How does a protein get a grip on a surface that mixes greasy side chains with acidic ones? The site here, on the ribosome maturation factor RimP from Synechococcales, spans helix, strand and loop, and any polar group that a binder covers needs a partner to replace the water it loses.

The target sequence: MAHPPLEPIEALASATAQSLGFLMESVVLHSHRAPQALIVAVRKGDGSDVNLDDCASFSQAFGEALETGELLTGAYVLEITSPGLGDVLQQDRDFRSFRGFPVCVRQRDAKGGEIQREGTLLGRDADAVELNLRGRIQRIPRSDVLEVRLTSPSA

The binder is a nanobody, which starts as: EVQLQASGGGFVQPGGSLRLSCAASGYILRRFGTGWFRQAPGKEREFVSAIGSVSSSLTYYADSVKGRFTISRDNSKNTVYLQMNSLRAEDTATYYCAPLLFGFGGIIAVFSNYWGQGTQVTVSS

Predicted complex (target, then binder):
């Protein structure tokens, strides 16, 4: 089966992400679809949320590089996404709607590793996600937040 | 910052019709196109159709829906529509809308993190 090699596309995606201050998480090519689907997961290198304008900047730069290199032929859809879909709170509406619900926050720690905190969601503003951790209010800078997801309440 | 919200799904018999709506802000529609996607249980999400921003007349359809589905936009209502005709059992799925960009020989990008909960379409005899 002849299809474009993924390695040059991955390399190009990674280089494009790095030049714009993003971290490329993964690249998947579904060459069997019509149109083909090229799915790229990115986040900001500093851990900040990827917003719509960030996705547009990445996709425009990466799309131009793909065309210049002629790495894909035929029609395709470039899909830009972030890790942690599903029960993940993403929209400001989600953070308003689920205020008071138990959540798990994955965050970057000071050593560059990852920690998780479970608490009651108090909200998200421009700077931070706010939790009630067993009676203590914690503000986690958005730049440190990797994911916020709903947890199942104890029955 | 503003999400796209799909609505208008329902139960319909094969051969029937439905019209889906995707509400967006004027800001989104001036800057981005809108794409429709669908996902059936146990299947991967697939592209259905797309329309350009308010300044564009570009449209695109997946081969599986060409001739049966029509995408349109009412700029005064900040709403994109997907008119689905001649529905088949295979069209059963949750339908989502998302912002996208047109460019380099077609659809360049879809921003799936900005999808709403979607709207269910069930085609069953």
């Amino acid at each position: 089966m002849a299809h474009p090699p993924l390695e040059p596309i991955e390399a190009l995606a990674s280089a494009t992400a790095q030049s714009l201050g993003f971290l490329m998480e993964s690249v998947v090519l579904h060459s069997h679809r019509a149109p083909q689907a090229l799915i790229v997961a990115v986040r900001k290198g500093d851990g900040s949320d990827v917003n719509l304008d960030d996705c547009a900047s990445f996709s425009q730069a990466f799309g131009e590089a793909l065309e210049t290199g002629e790495l894909l032929t035929g029609a395709y859809v470039l899909e830009i996404t972030s890790p942690g879909l599903g029960d993940v709170l993403q929209q400001d509406r989600d953070f308003r709607s689920f205020r008071g619900f138990p959540v798990c926050v994955r965050q970057r720690d000071a050593k560059g590793g990852e920690i998780q905190r479970e608490g009651t969601l108090l909200g998200r503003d421009a700077d931070a996600v706010e939790l009630n951790l067993r009676g203590r209010i914690q503000r986690i800078p958005r730049s440190d937040v990797l994911e916020v997801r709903l947890t199942s309440p104890s029955a | 910052e503003v999400q796209l919200q799909a609505s208008g799904g329902g139960f319909v018999q094969p051969g029937g019709s439905l019209r889906l709506s995707c509400a967006a802000s004027g800001y989104i529609l001036r800057r981005f196109g809108t794409g429709w996607f669908r996902q059936a249980p146990g299947k991967e999400r697939e592209f259905v159709s797309a329309i350009g921003s308010v300044s564009s007349s570009l449209t695109y359809y997946a081969d599986s829906v060409k001739g049966r589905f029509t995408i349109s936009r009412d700029n005064s209502k900040n709403t994109v529509y997907l008119q689905m005709n001649s529905l088949r059992a295979e069209d059963t799925a949750t339908y989502y809308c998302a912002p996208l960009l047109f460019g380099f020989g077609g659809i360049i990008a879809v921003f799936s993190n900005y999808w709403g909960q979607g709207t269910q379409v069930t085609v069953s005899s």

Residues are numbered straight along each chain, with no antibody numbering scheme. Nothing here has been tested at the bench: every structure and every effect on binding is computed. Each candidate makes one or two changes to the working design, the best binder so far, and is compared with it.

## Candidate 1: Phe104 and Phe111

What happens to binding with leucine in place of Phe104 and alanine in place of Phe111, both in the binder's CDR3 loop? It likely stays put. Neither this candidate nor the starting design settles into a reliable position on the target, so the tie says little about the value of either ring. The starting design stays.

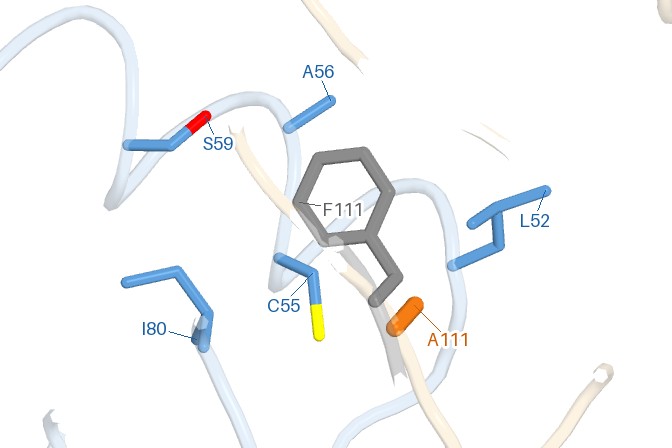
Alanine in place of Phe111 near the target's Leu52, Cys55, Ala56, Ser59 and Ile80, with the old side chain gray, the new one orange and target residues blue. These views use one predicted model apiece and draw its polar contacts as dashes; only those that persist from model to model count as bonds in the text.

## Candidate 2: Ile108 and Tyr114

Is predicted binding lower or higher with valine in place of Ile108 and threonine in place of Tyr114? Essentially the same. Both CDR3 side chains shrink, but the binder's placement remains too uncertain to read contacts from. Neither change is kept.

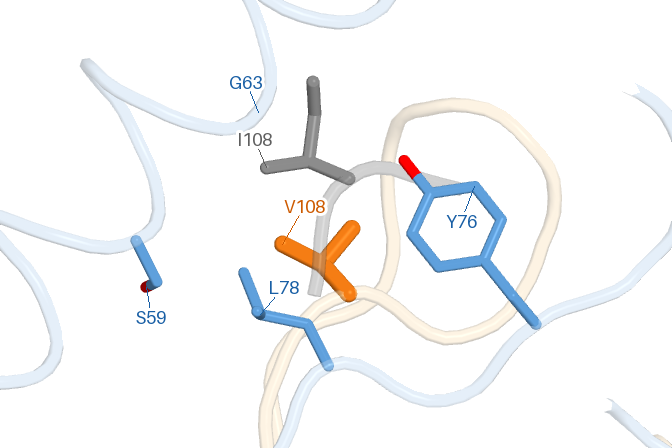
Valine in place of Ile108, with the target's Ser59, Gly63, Tyr76 and Leu78.

## Candidate 3: Ser112

How does threonine in place of Ser112 affect binding? Favourably, by prediction, and a credible pose now emerges. Thr112 rests against the target's Glu79 and hydrogen-bonds to the backbone of Ile80, including a backbone-to-backbone bond. Threonine's branched side chain favours an extended chain, which may help CDR3 line up with the target's strand. This becomes the working design.

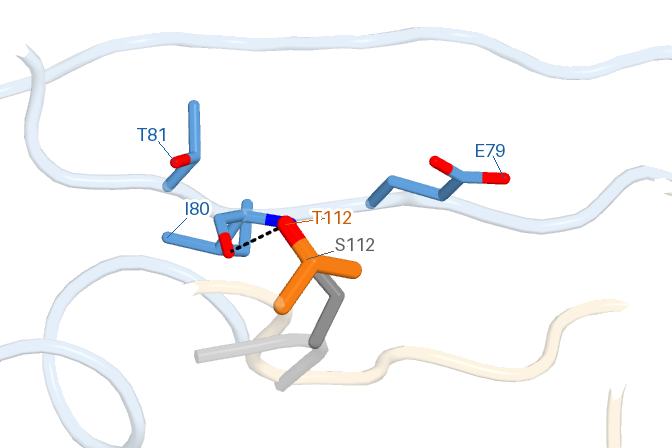
Threonine in place of Ser112, with the target's Glu79, Ile80 and Thr81.

## Candidate 4: Ile108 and Asn113

What happens with methionine in place of Ile108 and aspartate in place of Asn113? Binding likely goes up. Met108 keeps a backbone hydrogen bond to the target's Leu78 but drops the one to Tyr76, while Asp113 engages Thr81 and Ser82 much as asparagine does.

The pose shifts, bringing the binder's Leu101, Val110 and Phe111 against the target's Gln60, Val77 and Ala56 respectively, as framework residues Phe37 and Phe47 leave Val77. This comparison cannot divide the credit, and both changes carry forward.

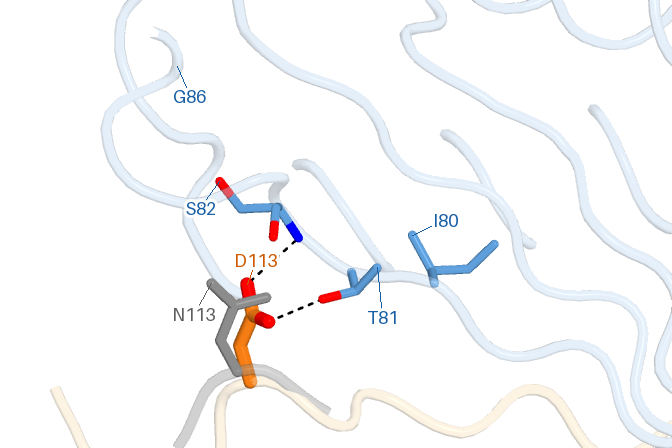
Aspartate in place of Asn113, with the target's Ile80, Thr81, Ser82 and Gly86.

## Candidate 5: Thr112

Is binding lower or higher with alanine in place of Thr112? Lower, the prediction says. The backbone bond to the target's Ile80 survives, but the contact with Glu79 goes. A lone methyl group seems too little here, and threonine stays.

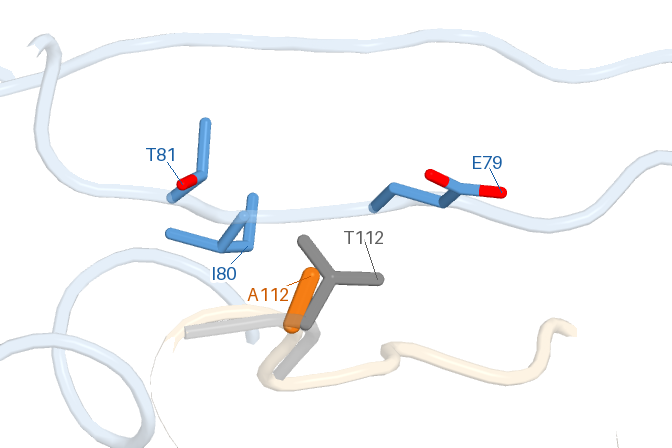
Alanine in place of Thr112, with the target's Glu79, Ile80 and Thr81.

## Candidate 6: Leu29

What is the effect of phenylalanine in place of Leu29, in CDR1? Predicted binding improves. Neither side chain touches the target consistently, so the benefit is presumably indirect, perhaps a reshaping of the loop.

The binder's Val2 and Tyr27 now meet the target's Leu52. Meanwhile Tyr27 and Arg31 give up their polar links to the target's Asp53, and Thr112 loses its backbone bond to Ile80. Phe29 joins the working design.

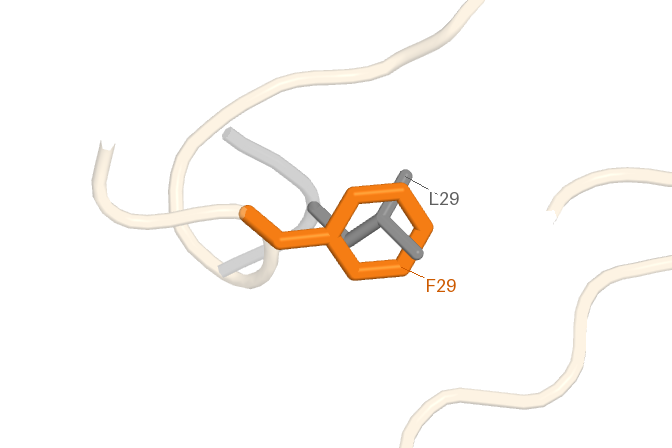
Phenylalanine in place of Leu29, with no target residue close enough to draw.

## Candidate 7: Phe111 and Thr112

What becomes of binding with valine in place of Phe111 and alanine in place of Thr112? It likely falls sharply. The phenylalanine ring spans the target's Leu52, Cys55, Ala56, Ser59 and Ile80, whereas valine reaches only Leu52 and Cys55. Ala112 lets go of Glu79, and the pose shifts. Alanine alone carried a smaller penalty earlier, which suggests that losing the ring adds to it. Both changes are dropped.

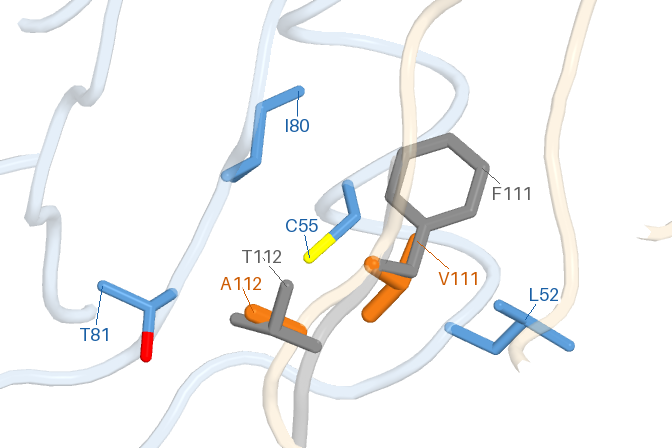
Valine in place of Phe111 and alanine in place of Thr112, with the old binder laid onto the new pose beside the target's Leu52, Cys55, Ile80 and Thr81.

## Candidate 8: Leu101 and Thr112

Is binding lower or higher with isoleucine in place of Leu101 and glutamine in place of Thr112? Much lower, as modelled. Ile101 adds the target's Gln60 to the existing Ala56 contact, and Gln112 gains hydrogen bonds to Glu79 and the Ile80 backbone. The binder's Phe32 does leave Ala56, but the contacts hardly explain so large a drop, and neither change can be singled out. The working design stands.

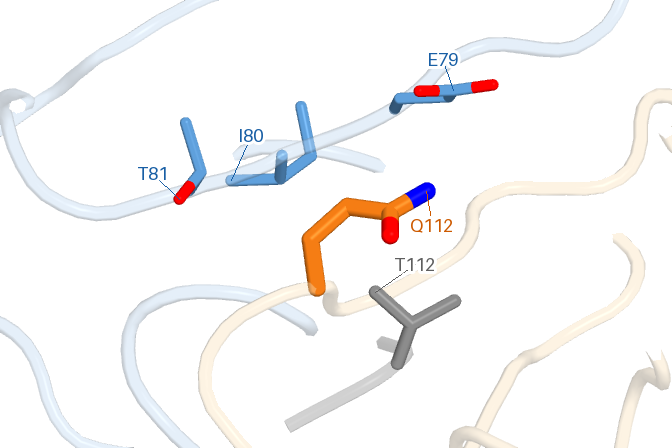
Glutamine in place of Thr112, with the target's Glu79, Ile80 and Thr81.

## Candidate 9: Tyr114

How does glutamine in place of Tyr114 affect binding? Predicted binding suffers badly. Tyrosine both leans on the target's Leu52 and hydrogen-bonds to its backbone. Glutamine keeps the touch but not the bond, and the binder's Val2 and Tyr27 also lose Leu52. The tyrosine, which stays, may hold this little cluster together.

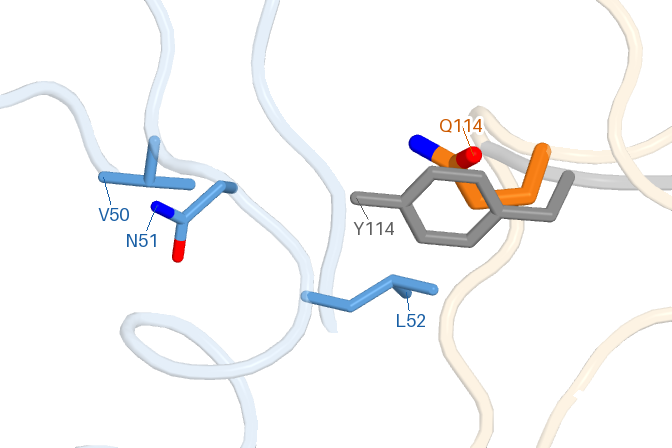
Glutamine in place of Tyr114, with the target's Val50, Asn51 and Leu52.

## Candidate 10: Asp113

What happens with threonine in place of Asp113? Binding likely goes down. Aspartate hydrogen-bonds to the target's Thr81 and Ser82, while threonine retains only the bond to Ser82's backbone. A single hydroxyl apparently cannot cover for a two-pronged carboxylate, so aspartate remains.

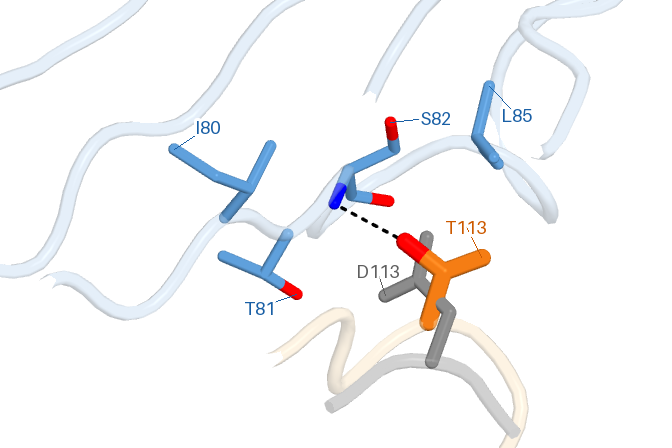
Threonine in place of Asp113, with the target's Ile80, Thr81, Ser82 and Leu85.

## Candidate 11: Phe111

Is binding lower or higher with leucine in place of Phe111? It is predicted to be far lower. The ring's contacts across the target's helix and Ile80 give way to a binder that can no longer be placed reliably. Leucine is greasy too, so size and flat shape probably matter. Phenylalanine is retained.

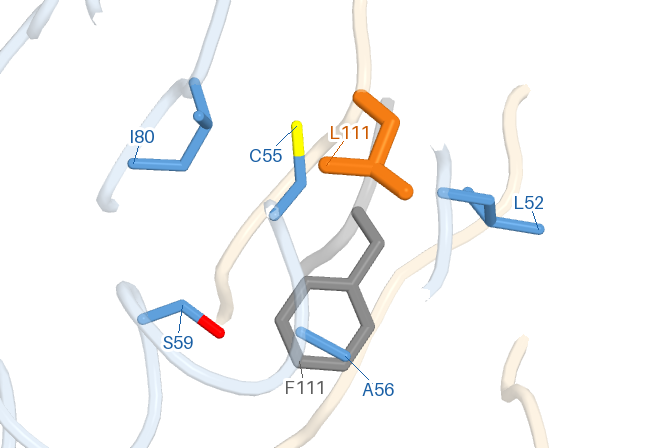
Leucine in place of Phe111, with the target's Leu52, Cys55, Ala56, Ser59 and Ile80.

## Candidate 12: Tyr114

What is the effect of histidine in place of Tyr114? Unfavourable: computed binding weakens, though less than with glutamine. Histidine still lies against the target's Leu52 but misses its backbone. A ring may preserve some of the fit without the reach of tyrosine's hydroxyl. The change is not kept.

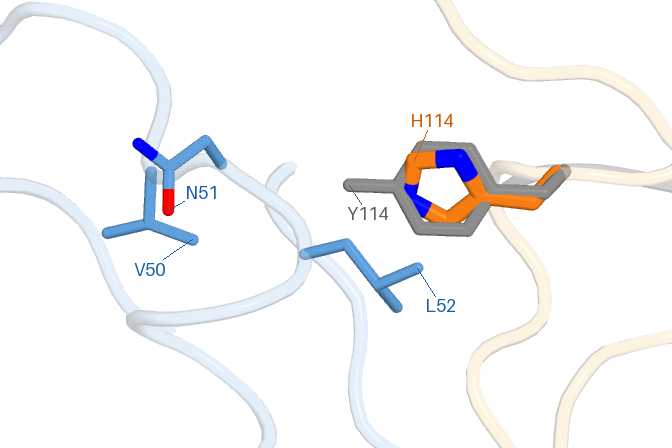
Histidine in place of Tyr114, with the target's Val50, Asn51 and Leu52.

## Candidate 13: Asp113

What happens when asparagine returns in place of Asp113? Binding likely declines. Asparagine still bonds to the target's Thr81 and the Ser82 backbone, but aspartate's additional bond to Ser82 is gone, and the binder's Met108 and Val110 slip off Val77. The two side chains have nearly the same shape, which points to the carboxylate as the useful feature. Aspartate stays.

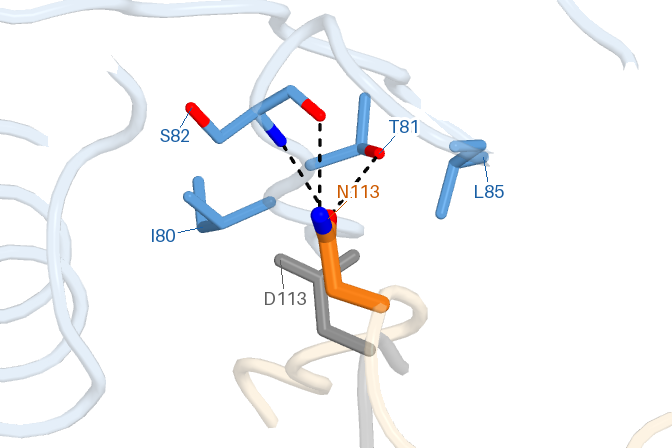
Asparagine in place of Asp113, with the target's Ile80, Thr81, Ser82 and Leu85.

## Candidate 14: Phe111

Is binding lower or higher with histidine in place of Phe111? Far lower, by prediction. The pose shifts, and histidine keeps the target's Leu52 and Cys55 while losing Ala56, Ser59 and Ile80. Taken with valine and leucine, this suggests that the spot needs a side chain that is both large and nonpolar. The working design is unchanged.

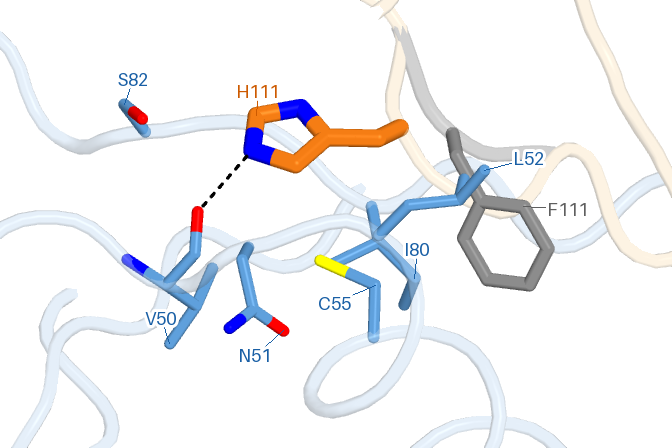
Histidine in place of Phe111, with the old binder laid onto the new pose beside the target's Val50, Asn51, Leu52, Cys55, Ile80 and Ser82.

## Candidate 15: Met108

How does restoring isoleucine in place of Met108 affect binding? Predicted binding suffers. The backbone bond to the target's Leu78 holds, but the side chain no longer reaches Val77, and the binder's Phe104 loses the target's Glu67. Methionine's longer, flexible chain may simply fit better, and it stays. Both changes from candidate 4 thus appear to contribute.

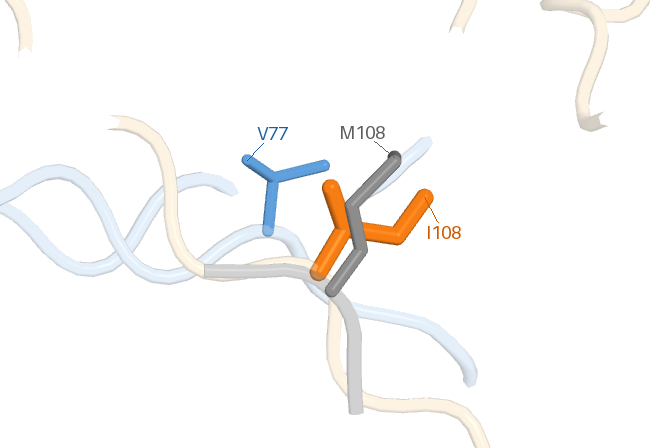
Isoleucine in place of Met108, with the target's Val77.

## Candidate 16: Tyr114

What happens with valine in place of Tyr114? Binding likely drops steeply. Valine makes no lasting contact with the target, the pose shifts, and the binder's Val2 and Tyr27 again part from Leu52. It seems too short for the job and has no hydroxyl to offer, so tyrosine remains.

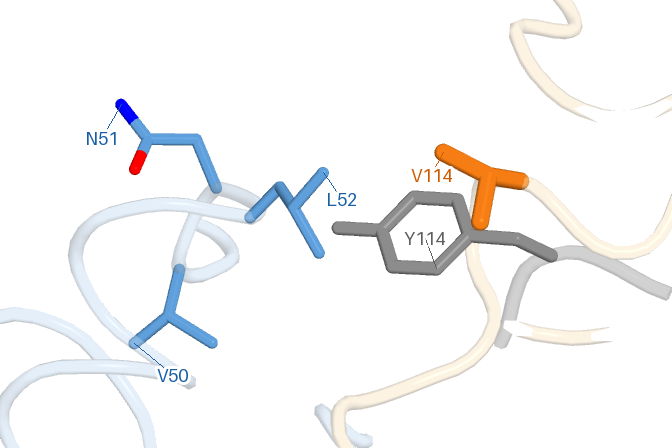
Valine in place of Tyr114, with the target's Val50, Asn51 and Leu52.

## Candidate 17: Thr112

Is binding lower or higher with lysine in place of Thr112? Much lower, in the prediction. Lysine trades threonine's snug contact with the target's Glu79 for a salt bridge, so the contacts alone do not explain the loss. Pinning down a long, charged chain may cost more than the bridge repays. Threonine is kept.

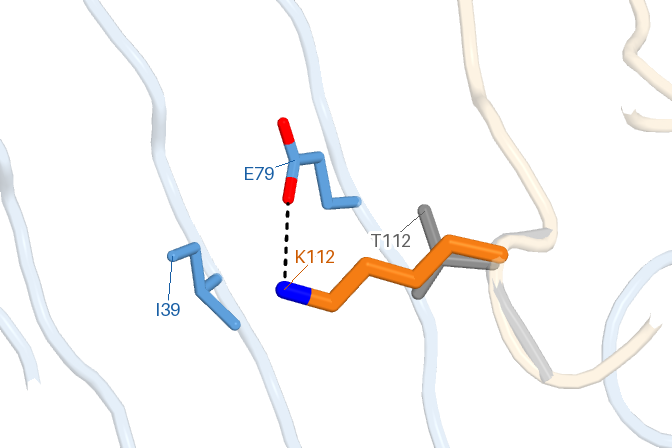
Lysine in place of Thr112, with the old binder laid onto the new pose beside the target's Ile39 and Glu79.

## Candidate 18: Phe32

What is the effect of tyrosine in place of Phe32, in CDR1? Favourable: predicted binding improves. The ring keeps its contacts with the target's Leu52 and Ala56, and the new hydroxyl allows a hydrogen bond to Asp53. The binder's Thr112 also regains its backbone bond to Ile80. The gain plausibly comes from adding a polar partner without disturbing the fit, and the change is kept.

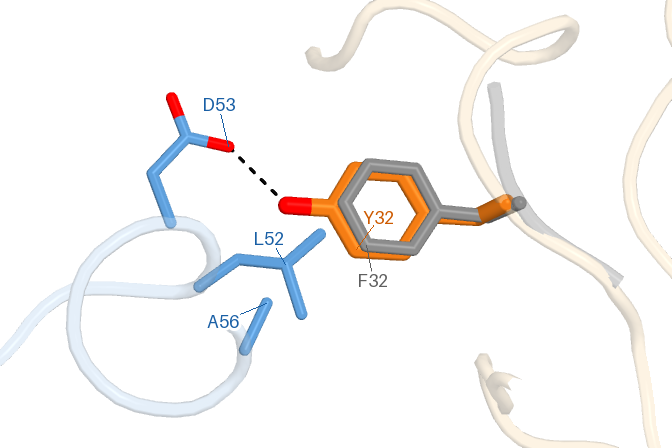
Tyrosine in place of Phe32, with the target's Leu52, Asp53 and Ala56.

## What this target wants

Candidate 18 is the best design overall, carrying Phe29, Tyr32, Met108, Thr112 and Asp113. It has a confidently modelled interface and far better predicted binding than the starting design.

The final sequence: EVQLQASGGGFVQPGGSLRLSCAASGYIFRRYGTGWFRQAPGKEREFVSAIGSVSSSLTYYADSVKGRFTISRDNSKNTVYLQMNSLRAEDTATYYCAPLLFGFGGIMAVFTDYWGQGTQVTVSS

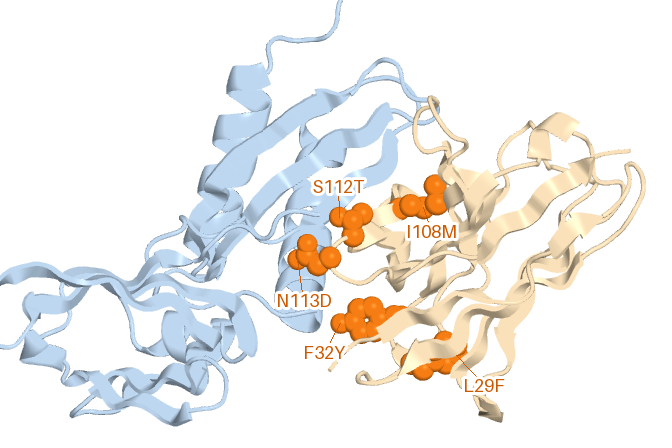
The whole final complex, with the target pale blue, the binder pale orange and the side chains that differ from the start as orange spheres.

The predictions favour a CDR3 that lies along the target's strand, with binder residues 108, 110 and 112 making backbone hydrogen bonds to Leu78 and Ile80. On that stretch of the binder, they favour flexible methionine at 108, a large nonpolar ring at 111 between the target's helix and strand, compact threonine at 112, and a carboxylate at 113 facing the target's Thr81 and Ser82.

The other anchor is the target's Leu52, surrounded by the binder's Val2, Tyr27, Tyr32, Pro99, Phe111 and Tyr114. Tyrosine is preferred at 32 and 114, where it supplies both a ring and a hydrogen bond, and phenylalanine at 29 seems to help indirectly.

The predictions argue against smaller or more polar side chains at 111, replacing the tyrosine at 114, removing the charge at 113, and trimming or lengthening the threonine at 112, even to gain a salt bridge.